# Designing a minibinder against regulator of ribonuclease activity B

The target is regulator of ribonuclease activity B, from Pseudomonadota.

Target sequence: MNDDKQAIREINAVSSGDEVHVILHYLYVPSNEVANQISKDLKQRGFQVEERLGADCENWLVLAKHNAVPTEELIASVRQSLEEMMDSVGGEYDGWEAEMPDRDGNPPRLQ

Starting binder sequence: SDLISNYYRFKNALENPGLYPQISEEDMERARELVRRYEEARTEEEKERILLELAILEEIIRRKAGRR

A model of the two together, with the target as the first chain:
């Protein structure tokens, strides 16, 4: 079982499995210029995007967000697309996470 | 900006630490200090810098947890 299947299982253990989550994809790229280029592409694909210098103070984090049910099919499809994008620019796809729904006392989600 | 959500997530973690076992005691203390500094900040510029520090801390916590 791959890491995505385990992550989805963990999400389904604490939610109904049919809920929409904010899903965050972590992309690291080698420069601000590349971050800007891929941010525009991601916005055109429907992601909300934040970009900043990453915690290592060397690579740039591009955080791609969207609302979806995190199914195996969706996650595999998005992972493949983002890994291909990262390969084309010398970046790294560093995985994803899902924010939990607000019903657990979390603050309102950003779109 | 989306950075304000980092502040709220860390406030929740500070109030409910059992829900966030992946956050070390050291990182929780750092988060507590940053949240306090945010609440005491007098300028929007300082608030923005603190929100960025919280986002970086969240990124560090994520890497320690090993999620990929």
């Amino acid at each position: 079982m791959n890491d995505d299947k385990q992550a989805i299982r963990e999400i389904n253990a604490v939610s109904s499995g049919d809920e929409v989550h904010v899903i965050l994809h972590y992309l690291y790229v080698p420069s601000n210029e590349v971050a800007n280029q891929i941010s525009k592409d991601l916005k055109q694909r429907g992601f909300q995007v934040e970009e900043r210098l990453g915690a290592d103070c060397e690579n740039w984090l591009v955080l791609a967000k969207h609302n979806a049910v995190p199914t195996e099919e969706l996650i595999a499809s998005v992972r493949q697309s983002l890994e291909e994008m990262m390969d084309s620019v010398g970046g790294e796809y560093d995985g994803w996470e899902a924010e939990m729904p607000d019903r657990d006392g979390n603050p309102p989600r950003l779109q | 900006s989306d950075l304000i959500s980092n502040y709220y997530r860390f406030k929740n973690a500070l109030e409910n630490p059992g829900l966030y076992p992946q956050i070390s005691e050291e990182d929780m203390e750092r988060a507590r200090e940053l949240v306090r500094r945010y609440e005491e900040a007098r300028t929007e510029e300082e608030k923005e810098r603190i929100l960025l520090e919280l986002a970086i801390l969240e990124e560090i916590i994520r890497r320690k947890a090993g999620r990929r």

Every structure and outcome here reflects a computed prediction of the interface, not a laboratory measurement.

## Helix 3 and the target's strands

The first mutant carries R62P and is compared with the starting binder, our initial baseline. Binder R62, in helix 3, rests against target Y26, hydrogen-bonds to the backbone of D94 and forms salt bridges with D94 and E97. With R62P, the predicted hold on the target loosens greatly. No reliable pose emerges. Proline cannot supply those polar bonds and probably distorts the helix too.

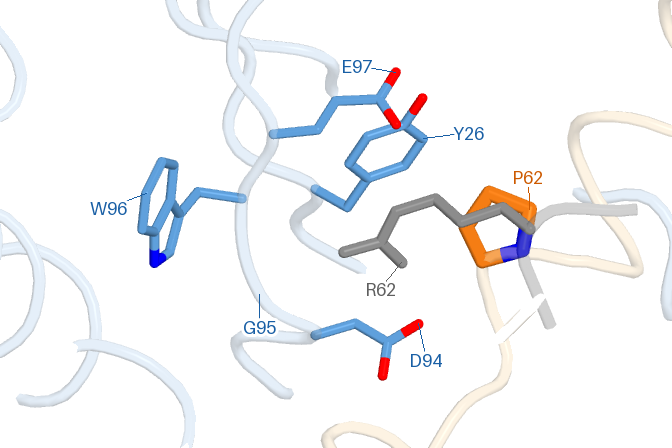
R62P near target Y26, D94 and E97, with the old side chain gray, the new one orange and target residues blue. Only one of the repeated predictions is pictured each time, with dashes for its possible hydrogen bonds; a bond that most other predictions lack is treated as absent in the text.

R62E reverses the charge of the same arginine, which lies between target D94 and E97. This mutant is predicted to lose much of its affinity. Its placement is uncertain, plausibly because the acidic neighbors repel another carboxylate.

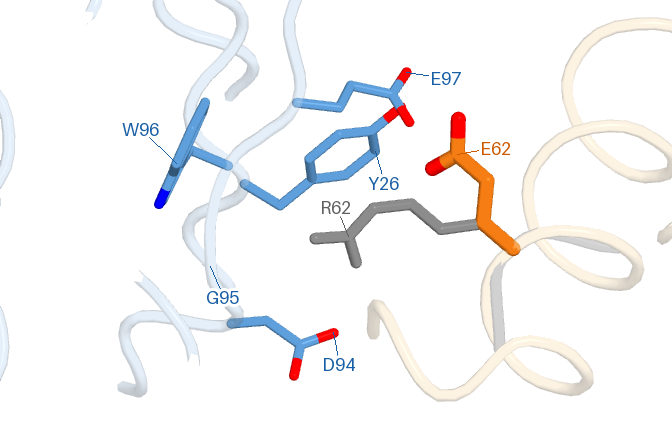
R62E with target Y26, D94 and E97.

## Contacts along helices 1 and 3

L3R replaces a helix 1 leucine that only grazes target E50. The computed effect on binding is favorable, and the mutant becomes the baseline. R3 forms a salt bridge with E50, which may outweigh both its nearness to the positive target R52 and the loss of a bridge from binder R68 to target E92.

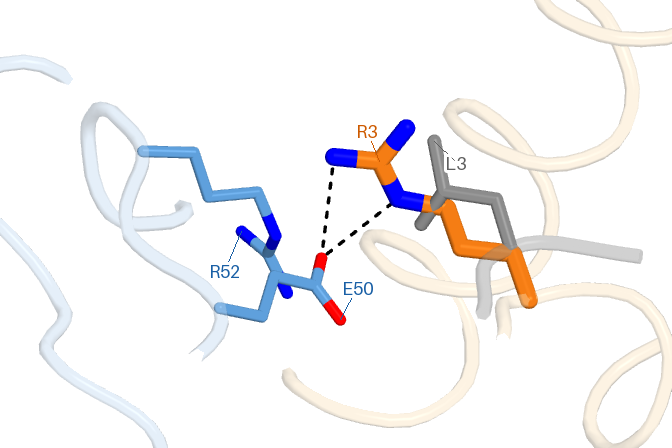
L3R with target E50 and R52.

E58R changes a helix 3 glutamate that lies against target L110 and near the like-charged E97. The modelled association is weaker than in the baseline. The binder adopts a different pose, in which R58 finds no lasting partner. An appealing charge match apparently goes unrealized in this setting.

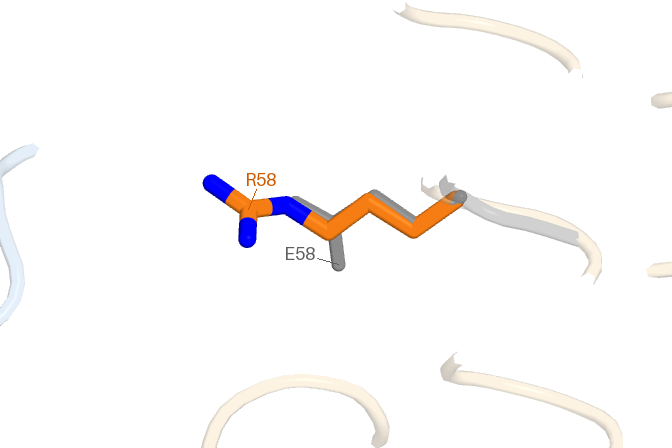
E58R, with no target residue close enough to be drawn.

R62M substitutes methionine for the arginine that touches target Y26 and E97 and bonds to D94 and E97. The predicted grip slackens sharply. The mutant has no dependable pose, suggesting that a long nonpolar chain cannot replace a hydrogen-bond donor here.

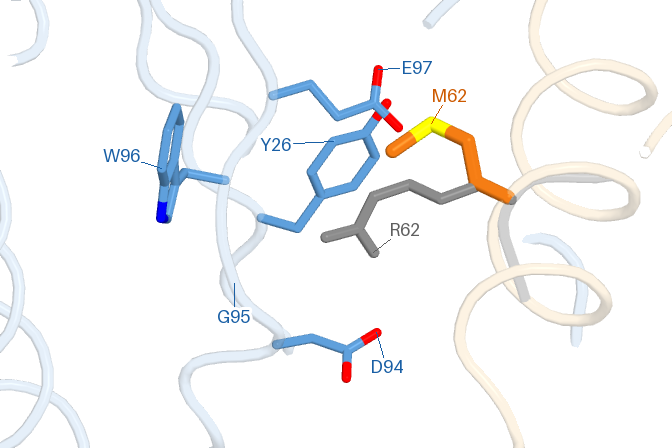
R62M with target Y26, D94 and E97.

R9I alters a helix 1 arginine that forms a salt bridge with target E99 and leans on P108, R109 and L110. A large loss of affinity is predicted. The binder can no longer be placed with confidence. Isoleucine probably lacks both the reach and the charge to engage this acidic region.

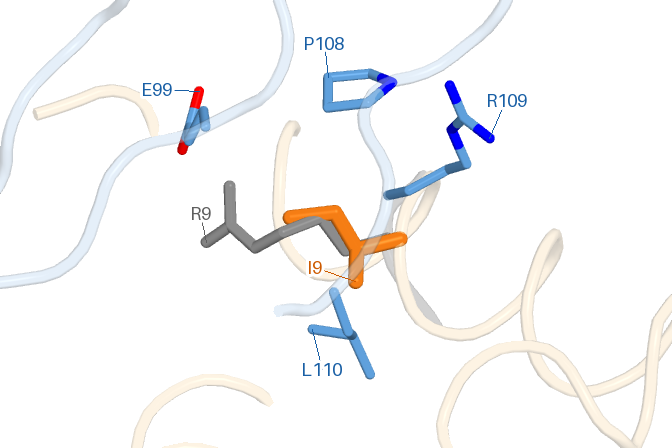
R9I with target E99, P108, R109 and L110.

R62H puts an imidazole ring in place of the arginine contacting target Y26, D94 and E97. Its computed effect on binding is strongly favorable, and it joins L3R in the baseline. H62 nestles against target Y26, G95, W96 and E97, keeps the hydrogen bond to the D94 backbone and makes one to E97. The pose shifts: binder R9 and F10 leave target L110, while binder R9, N12 and L19 gain contacts with target E99, P101 and M100, respectively. Histidine, like arginine but unlike the other replacements, can donate side-chain hydrogen bonds, and its compact ring may fit the strand surface better.

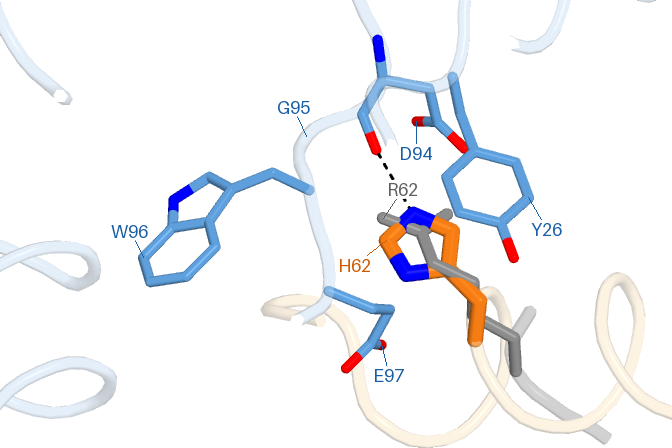
R62H with target Y26, D94, G95, W96 and E97.

E59D shortens a helix 3 glutamate that sits against target Y28, G54 and A55, hydrogen-bonds to Y28 and the A55 backbone, and pairs with R52. The predicted association is far weaker than in the baseline. No trustworthy pose is found. The charge is conserved, so this network probably depends on the reach of glutamate.

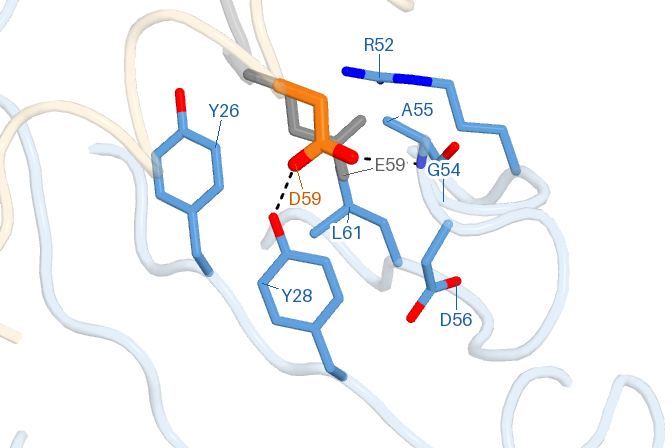
E59D with target Y28, R52, G54 and A55.

## The binder's loops and helix 3

R68Q neutralizes the side chain of the binder's last residue, which has no persistent target contact in the current baseline. The modelled hold loosens dramatically. The pose becomes uncertain, and the baseline contacts do not explain why. Attraction to the acidic target surface is one possibility.

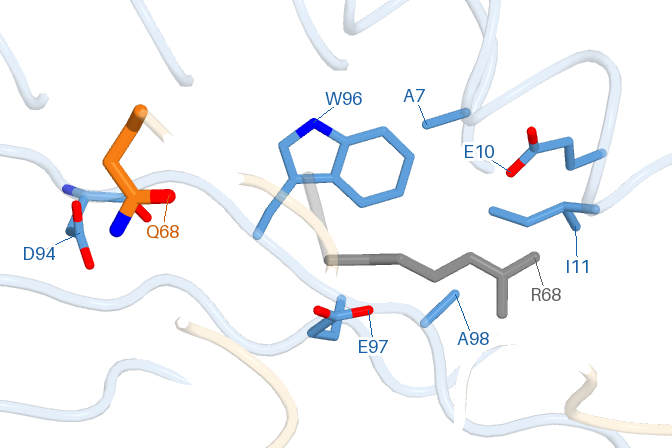
R68Q with target E10, D94 and E97.

E58W introduces a large aromatic residue where glutamate now just brushes target L24 and Y26. The mutant is predicted to keep roughly the same affinity, and the baseline stands. W58 lies against target E97 and hydrogen-bonds to it and to Y26, while binder I60 reaches target A55. These gains may be offset as binder R9, H62 and R67 lose close contact with target E99, E97 and A7, respectively.

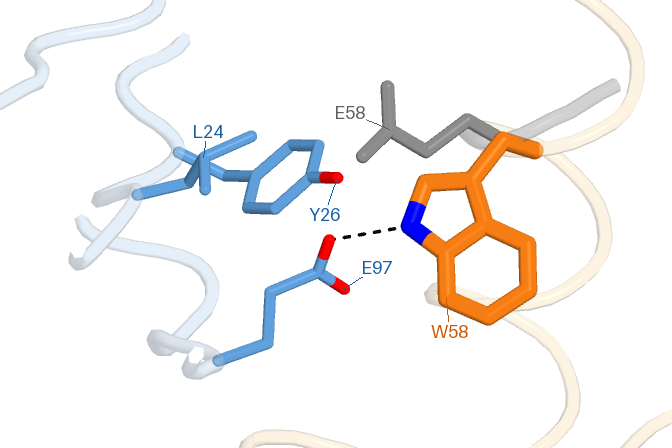
E58W with target L24, Y26 and E97.

L19Q places an amide on a binder loop, where leucine touches target V14, M100 and R103. The calculated effect on binding is unfavorable. Q19 retains only V14, and the neighboring binder Y20 loses its hydrogen bond to the target M100 backbone. A polar side chain seems a poorer match for this largely nonpolar patch.

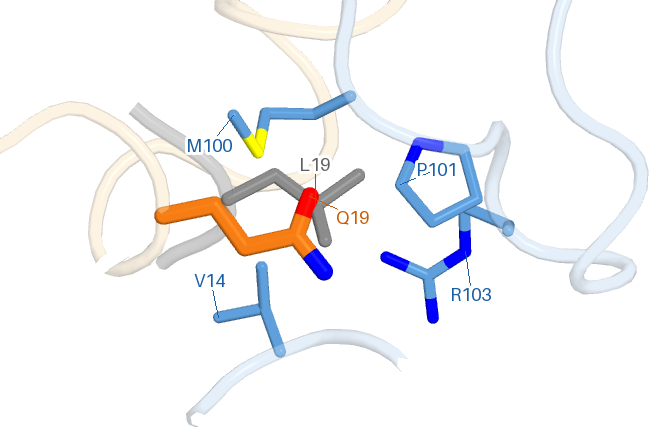
L19Q with target V14, M100 and R103.

L52I moves the branch point of a helix 3 leucine that has only glancing contact with target R52. The predicted association is weaker than in the baseline. I52 makes no stable target contact, although binder E58 settles against target Y26. The contacts explain little; isoleucine, branched close to the backbone, may suit the helix less well.

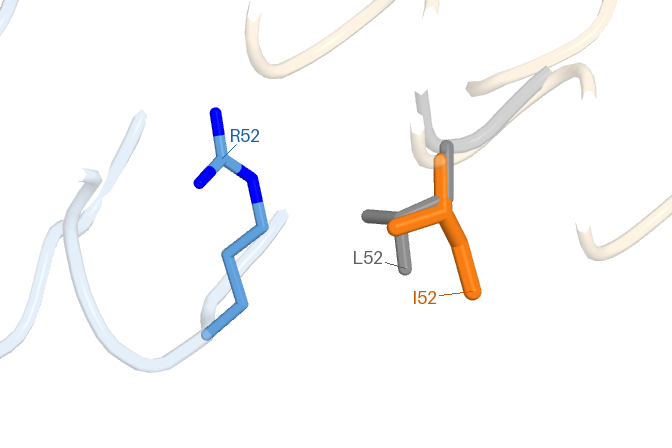
Binder L52I with target R52.

L19M offers a flexible, unbranched side chain in place of the leucine lying against target V14, M100 and R103. The hold is predicted to loosen. M19 keeps only M100, and binder R9 comes near the like-charged target K65. Taken with L19Q, this suggests that leucine's shape matters as well as its hydrophobicity.

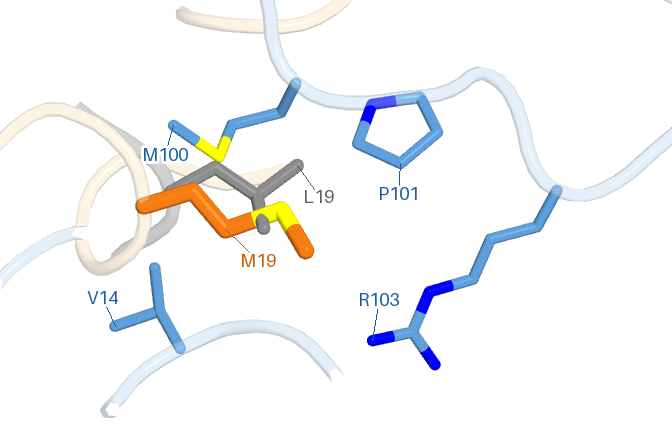
L19M with target V14, M100 and R103.

## Positions 58 and 3 beside the target's glutamates

E58R is now tested in the H62 background, where the glutamate makes only slight contact with target L24 and Y26. The mutant gains predicted affinity and becomes the baseline. R58 rests on target L24 and forms salt bridges with E97 and E99. Binder R9 also pairs with target E97 and binder I60 meets target A55, though binder L19 loses its contact with target M100, and Y20 its hydrogen bond there. The same substitution was unfavorable earlier, so the shift accompanying R62H probably brings these partners within reach.

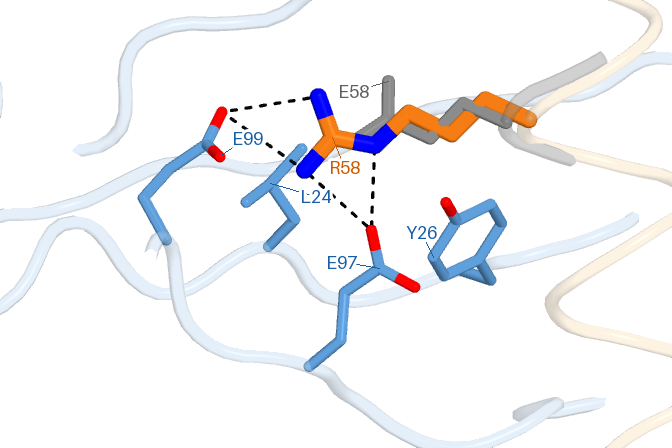
E58R with target L24, E97 and E99.

R58K keeps the positive charge of the arginine that touches target L24 and bridges E97 and E99. Its computed effect on binding is unfavorable. K58 preserves the L24 and E99 contacts but loses E97. Lysine's amino group may be less able than a broad guanidinium group to span both carboxylates.

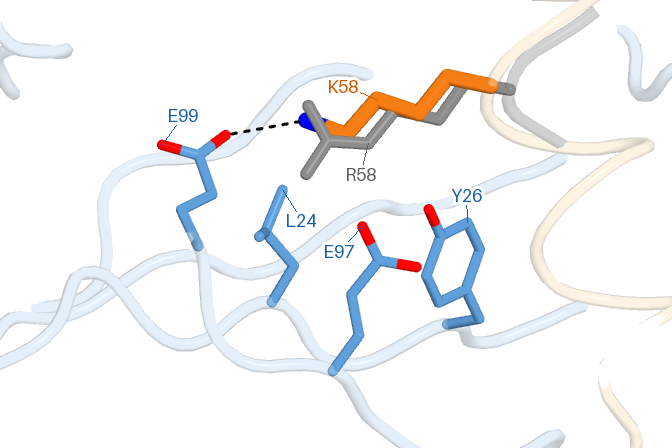
R58K with target L24, E97 and E99.

R3L restores the original leucine in place of an arginine that pairs with target E50 and lies near R52. The predicted association is about as strong as in the baseline, which keeps R3. L3 still rests against E50, shedding both the salt bridge and the like-charge encounter, while binder I60 loses contact with target A55. The earlier advantage of arginine thus seems to depend on the rest of the interface.

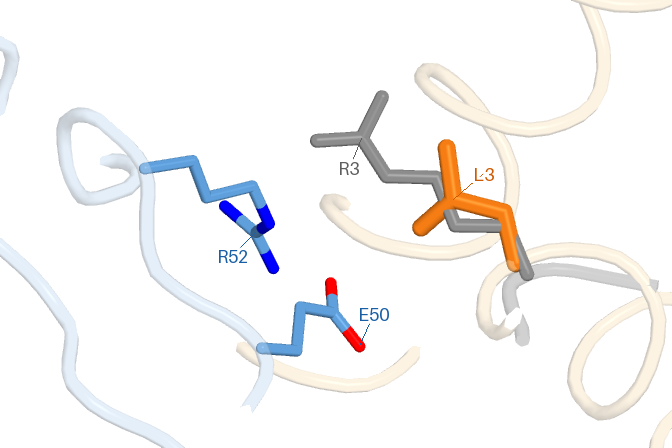
R3L with target E50 and R52.

R58L removes the charge from the residue that contacts target L24 and links E97 with E99. The modelled hold is essentially unchanged, and R58 is retained. L58 only skims target L24, Y26 and E97, and binder I60 leaves target A55, but binder L19 and Y20 recover their lost interactions with target M100. That recovery may compensate for the missing salt bridges, which are evidently not indispensable.

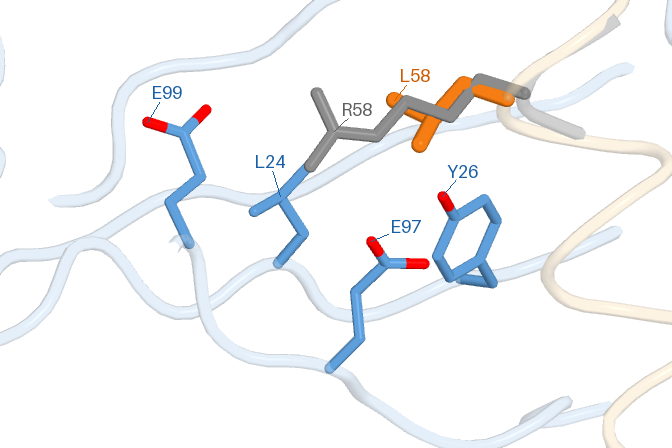
R58L with target L24, Y26 and E97.

## What the target asks of a binder

The best design carries L3R+E58R+R62H. It has a confidently modelled interface and is predicted to bind far better than the starting design.

Final binder sequence: SDRISNYYRFKNALENPGLYPQISEEDMERARELVRRYEEARTEEEKERILLELAILREIIHRKAGRR

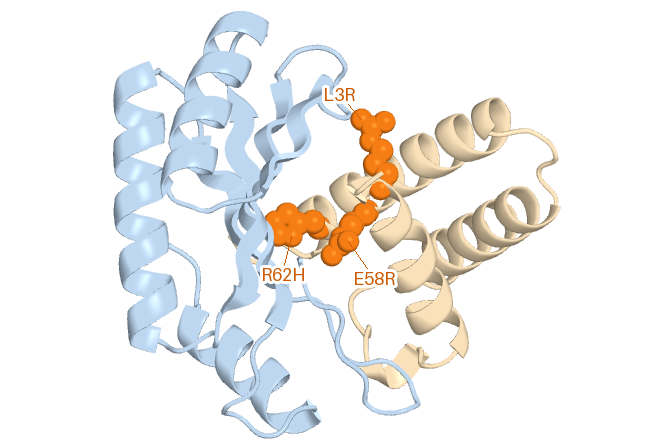
The final complex, with the target pale blue, the binder pale orange and side chains that differ from the start shown as orange spheres.

The predictions favor an interface centered on binder positions 59 and 62. Position 59 calls for glutamate, long enough to join target Y28, R52 and A55. Position 62 calls for a hydrogen-bond donor that fits between target Y26, D94 and E97, with histidine preferred over arginine.

Around this center, the models favor keeping R9 near target E97 and E99, and R68, which pairs with target D94 in the final complex. Leucine is preferred at binder position 19, beside target V14, and at position 52. Positions 3 and 58 are more permissive: arginine complements the target's glutamates, but leucine does about as well in the final background, and the value of R58 appears to depend on the pose.

The predictions argue against proline, glutamate or methionine at position 62, against isoleucine at 9, and against glutamine at 19 or 68. They also caution against assuming that similar residues are interchangeable, since E59D, R58K, L52I and L19M all weaken modelled binding.